A binder for this site has to solve a problem of mixed chemistry. The surface is mostly helical, and greasy leucines and methionines lie among charged glutamates and arginines. Covering the hydrophobic side chains is usually favorable, but a charge covered along with them loses its water and needs a polar partner in exchange.

The target is a Ty3 transposon capsid-like protein domain-containing protein from Tanacetum cinerariifolium, possibly just one domain of it: MKQLMTAEFCLVEEIQRMEYELCNLKVREYNIVAYTQRFNELALMCPRMVEPEKVKVDAYIQGLTENIKGEVNSSKPANLNEAMRMAHKLMEKKSQARD

The starting binder is a nanobody: EVQLQESGGGLVQAGGSLRLSCAASGSDFSSLDMGWYRQAPGKQREVVAVIASEGIAGYVDSVKGRFTISRDNAKNTVYLQMNSLKPEDTAVYYCNVLTDDYGSSTEWGKGTLVTVSS

Modelled complex:
Amino acid sequence: MKQLMTAEFCLVEEIQRMEYELCNLKVREYNIVAYTQRFNELALMCPRMVEPEKVKVDAYIQGLTENIKGEVNSSKPANLNEAMRMAHKLMEKKSQARD
Amino acid sequence: EVQLQESGGGLVQAGGSLRLSCAASGSDFSSLDMGWYRQAPGKQREVVAVIASEGIAGYVDSVKGRFTISRDNAKNTVYLQMNSLKPEDTAVYYCNVLTDDYGSSTEWGKGTLVTVSS
Repeated sequence: MKQLMTAEFCLVEEIQRMEYELCNLKVREYNIVAYTQRFNELALMCPRMVEPEKVKVDAYIQGLTENIKGEVNSSKPANLNEAMRMAHKLMEKKSQARD
Repeated sequence: EVQLQESGGGLVQAGGSLRLSCAASGSDFSSLDMGWYRQAPGKQREVVAVIASEGIAGYVDSVKGRFTISRDNAKNTVYLQMNSLKPEDTAVYYCNVLTDDYGSSTEWGKGTLVTVSS
């Protein structure tokens, strides 16, 4: 019987851990593919953090590197798919320019 | 390293059901967060459902109420029960471990084809 209460606390902590991860998720080392995939996975586990669609789009843009964040935001993407397409295009250009 | 093998796809009429299986080999399955993904012709692979190691599940809106992700840690298996199938669900379905933010992940398998006829 004791394990029932422990299981409930573990689920709450797991939800909070995923919410914290989502808030702090950033593109690293130009790997926007991994960032985008993890963002979408976390969004499914933490739907209240990313409703409505505009909040989801804003959250996605927030984790982009500063060198593309402004341009993606200025493109006024209508939905997450548009934001992702723009971010991936710009990240490819920036990684090529870097080297 | 974890090896994953998808199965259970096939041809089914609209309104029908299928159950996909994802057999994992390797240690530590019970600690892994798992997902089902799909890729329709001409489209990008997209996450469909996720299940955390503790059992929390999440679904894209287009499948909520129709699909159920579940896991059986004793069999090292993740399932996707797909009910009320629609032609729009036609795709190759893949399972994988959820990625970390550094891109570390298991290689994608061949997937299992689901074709829903009208």

Residues are numbered sequentially along each chain, not by an antibody scheme. All structures and effects described here come from computation, and none has been measured in an experiment.

At the start, the binder's framework residues Tyr37, Val47, Val60 and Trp108 rest against the target helix bearing Gln37, Asn40, Glu41 and Leu44. CDR3 reaches the target's Arg28, Arg38, Glu41 and Met45, and CDR2 meets its Leu11, Glu14, Ile15, Leu44 and Met45. Each mutant is compared with the reference, the best design so far, which is initially this starting nanobody.

The first mutant changes glutamate 54 to tyrosine and glycine 58 to proline, both in CDR2, and is predicted to improve binding. Glu54 sat beside the target's Glu14, like charge against like. Tyrosine removes that charge and lies against the target's Cys10, Leu11 and Glu14, while proline covers its Leu44 and Met45, where glycine only grazed Leu44. Less repulsion and more buried hydrophobic surface could both contribute. This mutant becomes the reference.

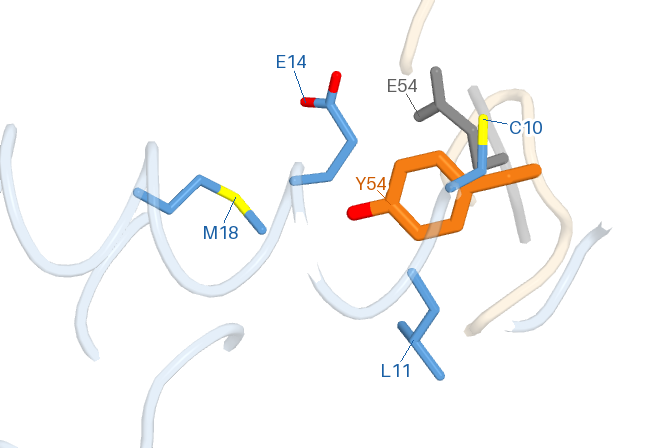
Glutamate 54 to tyrosine near the target's Cys10, Leu11, Glu14 and Met18, with the old side chain gray, the new one orange and target residues blue. In every panel, a dashed line is a polar contact in that particular model; the discussion ignores those that don't recur across predictions.

With leucine 98 to methionine and tyrosine 102 to lysine, both in CDR3, predicted affinity falls sharply. Tyr102 nestled among the target's Leu25, Arg28, Ala34, Tyr35 and Arg38 and hydrogen-bonded to the backbone of its Lys26. Lysine holds no lasting contact, plausibly because a cation is unwelcome between arginines. Met98 keeps the target's Glu41 but loses Met45, and the binder shifts position.

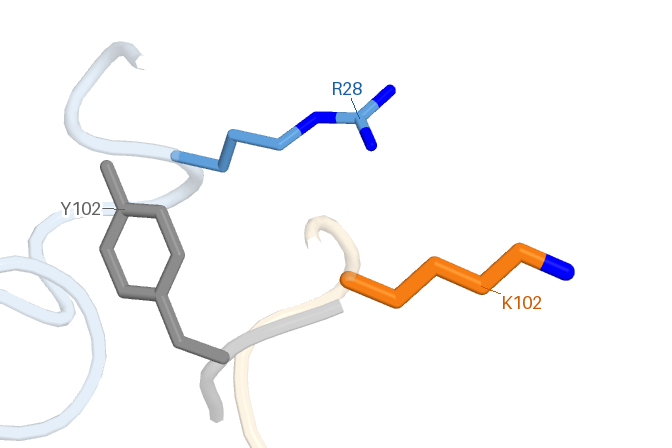
Tyrosine 102 to lysine near the target's Arg28, with the old binder laid onto the new pose.

Changing aspartate 101 to glutamate and tyrosine 102 to serine weakens the modelled interaction. Asp101 formed a salt bridge with the target's Arg28, whereas the longer glutamate ends up near the like charge of its Glu21. Serine only brushes Arg28, so a hydroxyl seems a poor substitute for a whole ring.

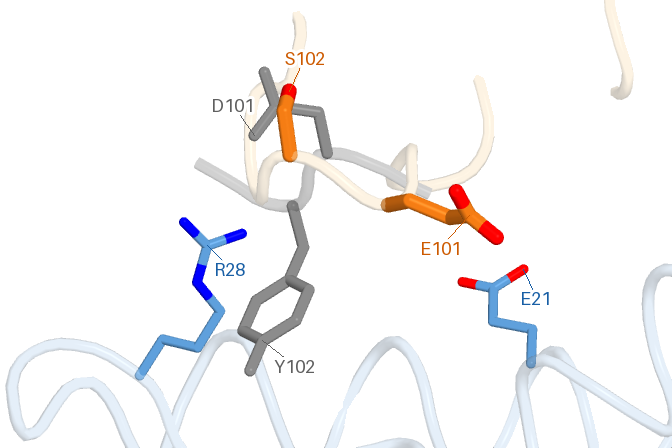
Tyrosine 102 to serine and aspartate 101 to glutamate, with the target's Glu21 and Arg28 and the old binder laid onto the new pose.

Leucine 98 to tyrosine together with tyrosine 102 to valine is predicted to be very harmful. The mutant cannot be placed reliably on the target, so its contacts are unknown. Valine lacks the reach of tyrosine, and a ring at 98 might crowd the target's Glu41 and Met45, but both ideas are conjecture.

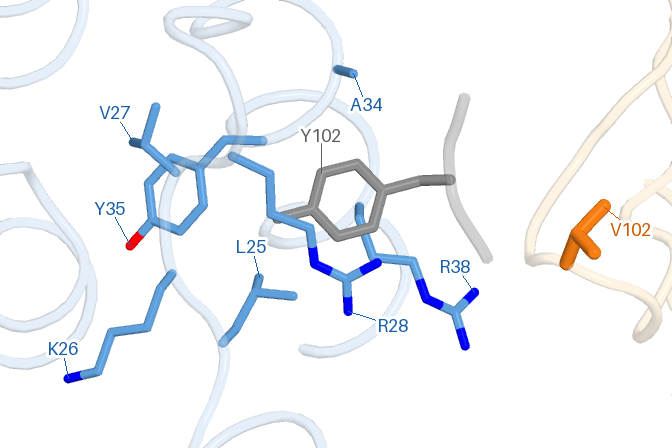
Tyrosine 102 to valine, laid onto the earlier design's pose beside the target's Leu25 to Arg28, Ala34, Tyr35 and Arg38.

When tyrosine 54 goes to arginine and aspartate 100 to lysine, the modelled interface deteriorates. Arginine might seem a natural partner for the target's Glu14, yet it lies against that residue without a salt bridge and gives up Cys10 and Leu11. Position 100 in CDR3 is marginal with either side chain, so the lost hydrophobic contact is a plausible cause.

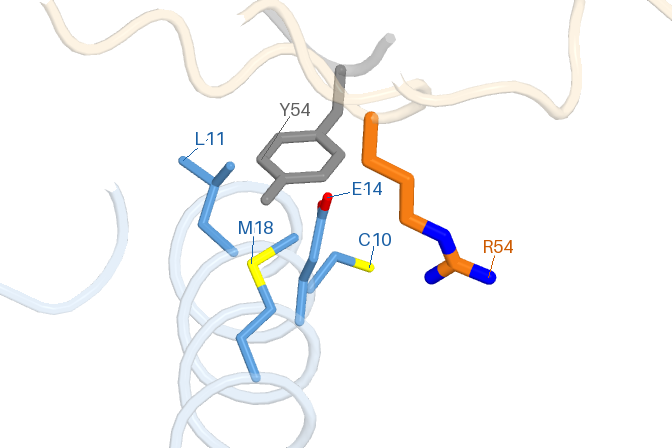
Tyrosine 54 to arginine, with the target's Cys10, Leu11, Glu14 and Met18.

Aspartate 33 to asparagine in CDR1, paired with isoleucine 56 to phenylalanine in CDR2, raises predicted affinity. Asp33 had no stable contact, but the neutral amide, which can donate a hydrogen bond, makes one to the target's Glu14. Position 56 leaves the target's Leu11 for Met45 and Pro47, both good partners for an aromatic face, although the binder's Pro58 loses Met45. Both edits enter the reference.

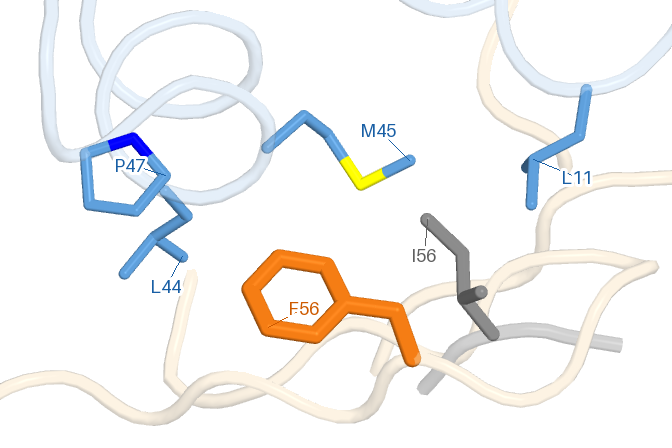
Isoleucine 56 to phenylalanine, with the target's Leu11, Leu44, Met45 and Pro47.

Proline 58 to phenylalanine with tyrosine 102 to aspartate is predicted to impair binding severely. No trustworthy complex emerges. An acid might look suited to the target's Arg28 and Arg38, but it cannot cover hydrophobic surface as the ring did. Phenylalanine may also be too bulky where proline met the target's Leu44.

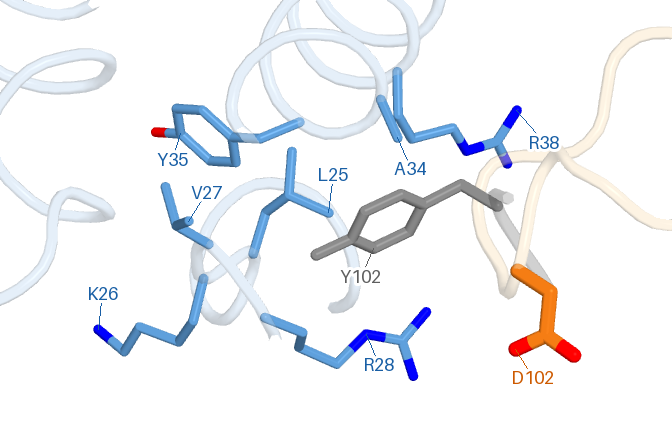
Tyrosine 102 to aspartate, laid onto the earlier design's pose beside the target's Leu25 to Arg28, Ala34, Tyr35 and Arg38.

The mutant carrying tyrosine 54 to glycine and aspartate 101 to tyrosine has a weaker modelled interaction. Glycine abandons the target's Leu11 and Glu14. Asp101 had no persistent contact in this reference, and Tyr101 gains many, including the target's Leu25, Arg28 and Arg38. These are already partners of the binder's Tyr102, however, which loses Leu25 and a hydrogen bond to Arg28. The two rings appear to compete for one site.

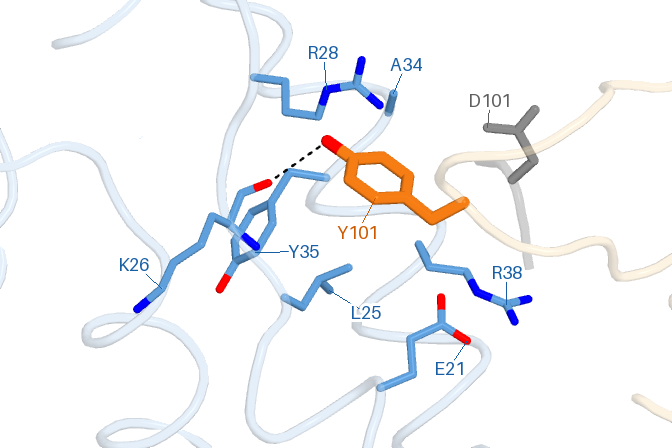
Aspartate 101 to tyrosine, with the target's Glu21, Leu25, Lys26, Arg28, Ala34, Tyr35 and Arg38.

Predicted affinity drops steeply for serine 53 to asparagine in CDR2 combined with leucine 98 to glycine. The position of the binder becomes uncertain. Ser53 only skimmed the target's Glu14, whereas Leu98 covered its Glu41 and Met45. Removing the leucine side chain is the likelier cause, since it could leave a cavity and loosen CDR3.

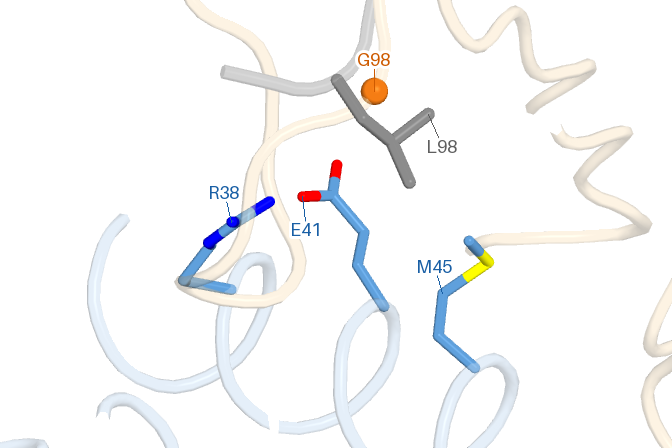
Leucine 98 to glycine, laid onto the earlier design's pose beside the target's Arg38, Glu41 and Met45.

Alanine 52 to methionine and phenylalanine 56 to leucine, both in CDR2, are together predicted to be harmful. Methionine reaches the target's Met18 and Met45, well beyond alanine's light touch on Met45. Leucine, though, loses the target's Pro47 and scarcely meets Met45. The added contact apparently does not make up for the ring.

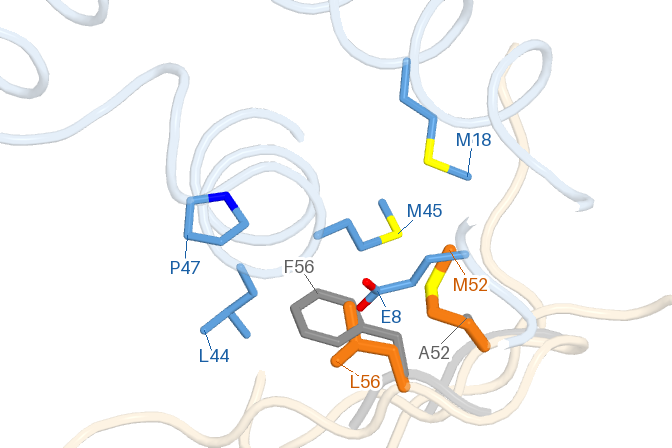
Phenylalanine 56 to leucine and alanine 52 to methionine, with the target's Glu8, Met18, Leu44, Met45 and Pro47.

With proline 58 to asparagine and threonine 99 to glycine, the modelled interface improves. Asparagine keeps the contact with the target's Leu44 and adds a hydrogen bond to its backbone, which proline cannot donate. In CDR3, position 99 bonds to the target's Arg38 through its own backbone, so glycine preserves that link. The binder's Val47 and Val50 also regain the target's Glu41 and Leu44, respectively. This mutant is now the reference.

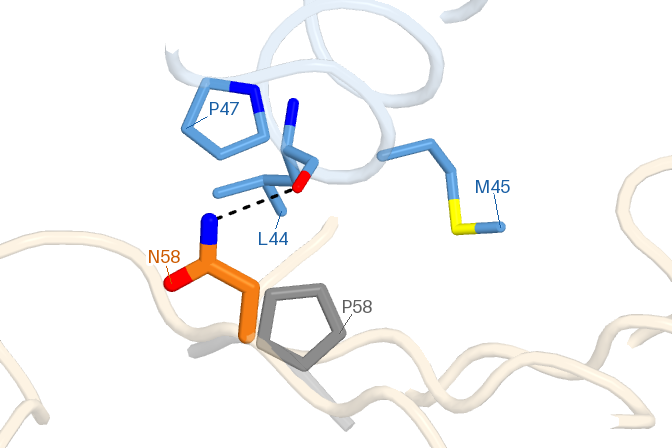
Proline 58 to asparagine, with the target's Leu44, Met45 and Pro47.

Reverting phenylalanine 56 to isoleucine and asparagine 58 to glycine makes the modelled interaction much weaker. Isoleucine trades the target's Met45 and Pro47 for a glancing contact with Leu11. Glycine loses the hydrogen bond and most of the contact with the target's Leu44. Together they seem to release CDR2's hold on this end of the helix.

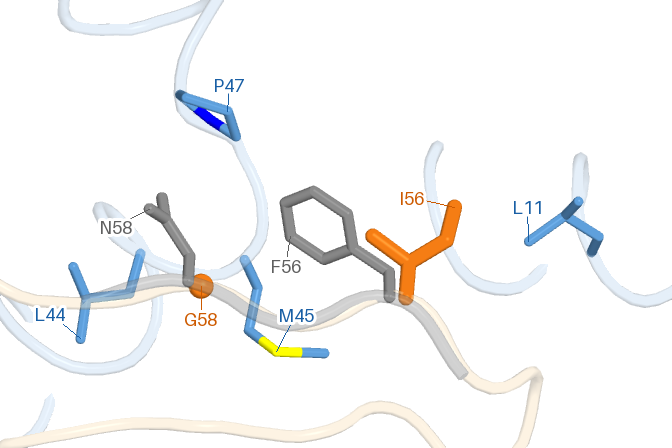
Phenylalanine 56 to isoleucine and asparagine 58 to glycine, with the target's Leu11, Leu44, Met45 and Pro47.

Leucine 98 to tyrosine, this time with tyrosine 102 to asparagine, is predicted to impair binding greatly. Tyr98 still meets the target's Glu41 and Met45, so a ring can be accommodated there in this model. Asn102 merely skirts the target's Glu21, Leu25 and Arg38, without tyrosine's close fit or its hydrogen bonds to Lys26 and Arg28. The visible damage is mainly at 102.

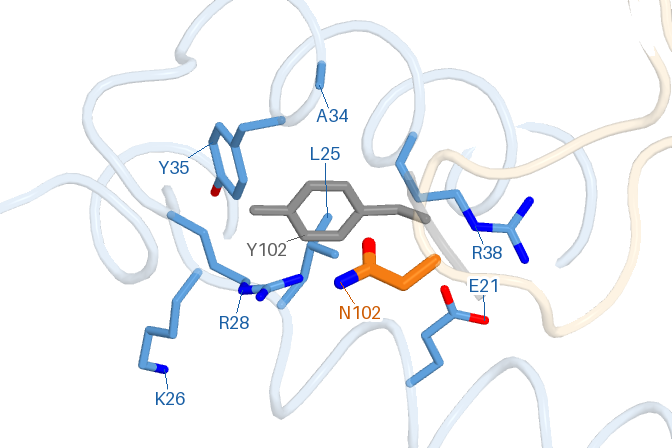
Tyrosine 102 to asparagine, with the target's Glu21, Leu25, Lys26, Arg28, Ala34, Tyr35 and Arg38.

For phenylalanine 56 to isoleucine with glycine 99 to leucine, predicted affinity falls. Leu99 retains the backbone hydrogen bond to the target's Arg38, as threonine and glycine did. Ile56 finds no stable partner, which again suggests that an aliphatic side chain cannot replace the ring on the target's Met45 and Pro47.

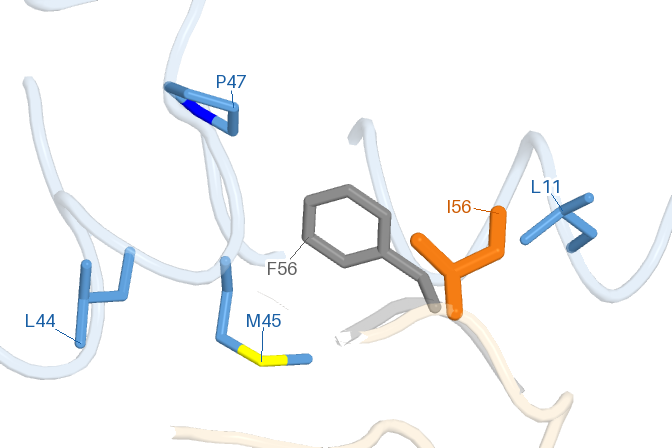
Phenylalanine 56 to isoleucine, with the target's Leu11, Leu44, Met45 and Pro47.

The modelled interface deteriorates with tyrosine 54 to leucine and tyrosine 102 to histidine. Leucine keeps the target's Leu11 but loses Glu14. Histidine, though aromatic, is smaller and more polar than tyrosine, and it makes no lasting contact with the target.

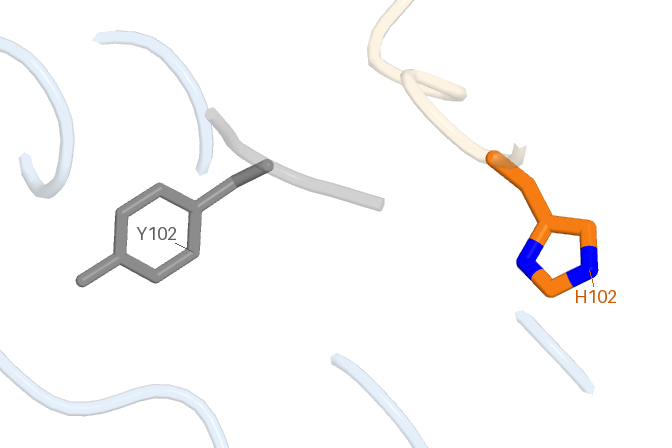
Tyrosine 102 to histidine, with the old binder laid onto the new pose and no target residue close enough to draw.

Aspartate 100 to leucine plus tyrosine 102 to tryptophan is predicted to be harmless, with no clear gain. Position 100 stays peripheral. Tryptophan lies against the target's Leu25, Arg28, Ala34 and Arg38, as tyrosine did, but without the hydrogen bonds. A broad ring may therefore matter more than those bonds. The reference is kept.

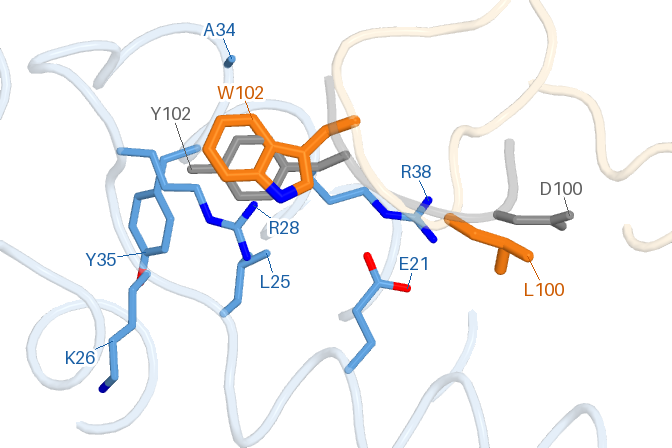
Tyrosine 102 to tryptophan and aspartate 100 to leucine, with the target's Glu21, Leu25, Lys26, Arg28, Ala34, Tyr35 and Arg38.

Tyrosine 59 to phenylalanine in CDR2, with tyrosine 102 to phenylalanine, leaves predicted affinity about level. Either ring at 59 only grazes the target's Leu44. Phe102 shows no stable contact at all, so the contacts do not explain why it is tolerated, and they call for caution about any simple account of this position. The reference stands.

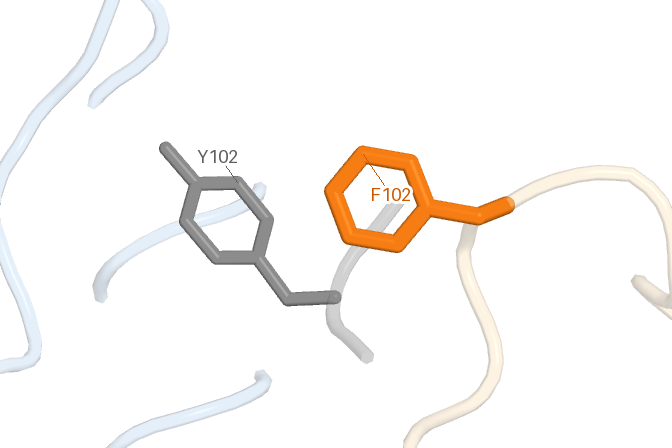
Tyrosine 102 to phenylalanine, with the old binder laid onto the new pose and no target residue close enough to draw.

The best design overall carries Asn33, Tyr54, Phe56, Asn58 and Gly99. It has a confidently modelled interface and is predicted to bind far better than the starting nanobody: EVQLQESGGGLVQAGGSLRLSCAASGSDFSSLNMGWYRQAPGKQREVVAVIASYGFANYVDSVKGRFTISRDNAKNTVYLQMNSLKPEDTAVYYCNVLGDDYGSSTEWGKGTLVTVSS

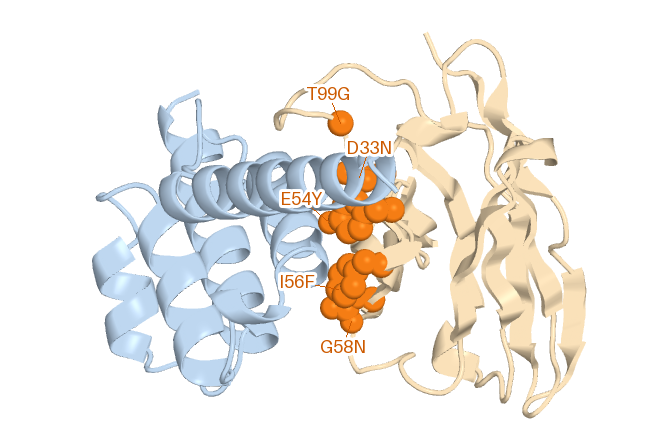
The final complex, with the target pale blue, the binder pale orange and the side chains that differ from the start as orange spheres.

Because the edits came in pairs, preferences at single positions remain inferences. Near the target's Leu11 and Glu14, the predictions favor neutral binder residues: tyrosine at 54 for coverage and asparagine at 33 for a hydrogen bond. Around the target's Leu44, Met45 and Pro47, they favor phenylalanine at 56 and asparagine at 58, alongside the binder's Val47, Val50 and Val60, while its Tyr37 hydrogen-bonds to the target's Glu41. In CDR3 they favor keeping leucine at 98, a backbone at 99 that can bond to the target's Arg38, and a large aromatic at 102, where tyrosine makes the fullest contacts around the target's Leu25, Arg28 and Arg38.

The predictions argue against charge or loss of the ring at binder position 54, aliphatic residues at 56, glycine at 58 or 98, and small or charged residues at 102. For all the charges on this target, the favored binder meets them with rings and neutral hydrogen-bonding groups.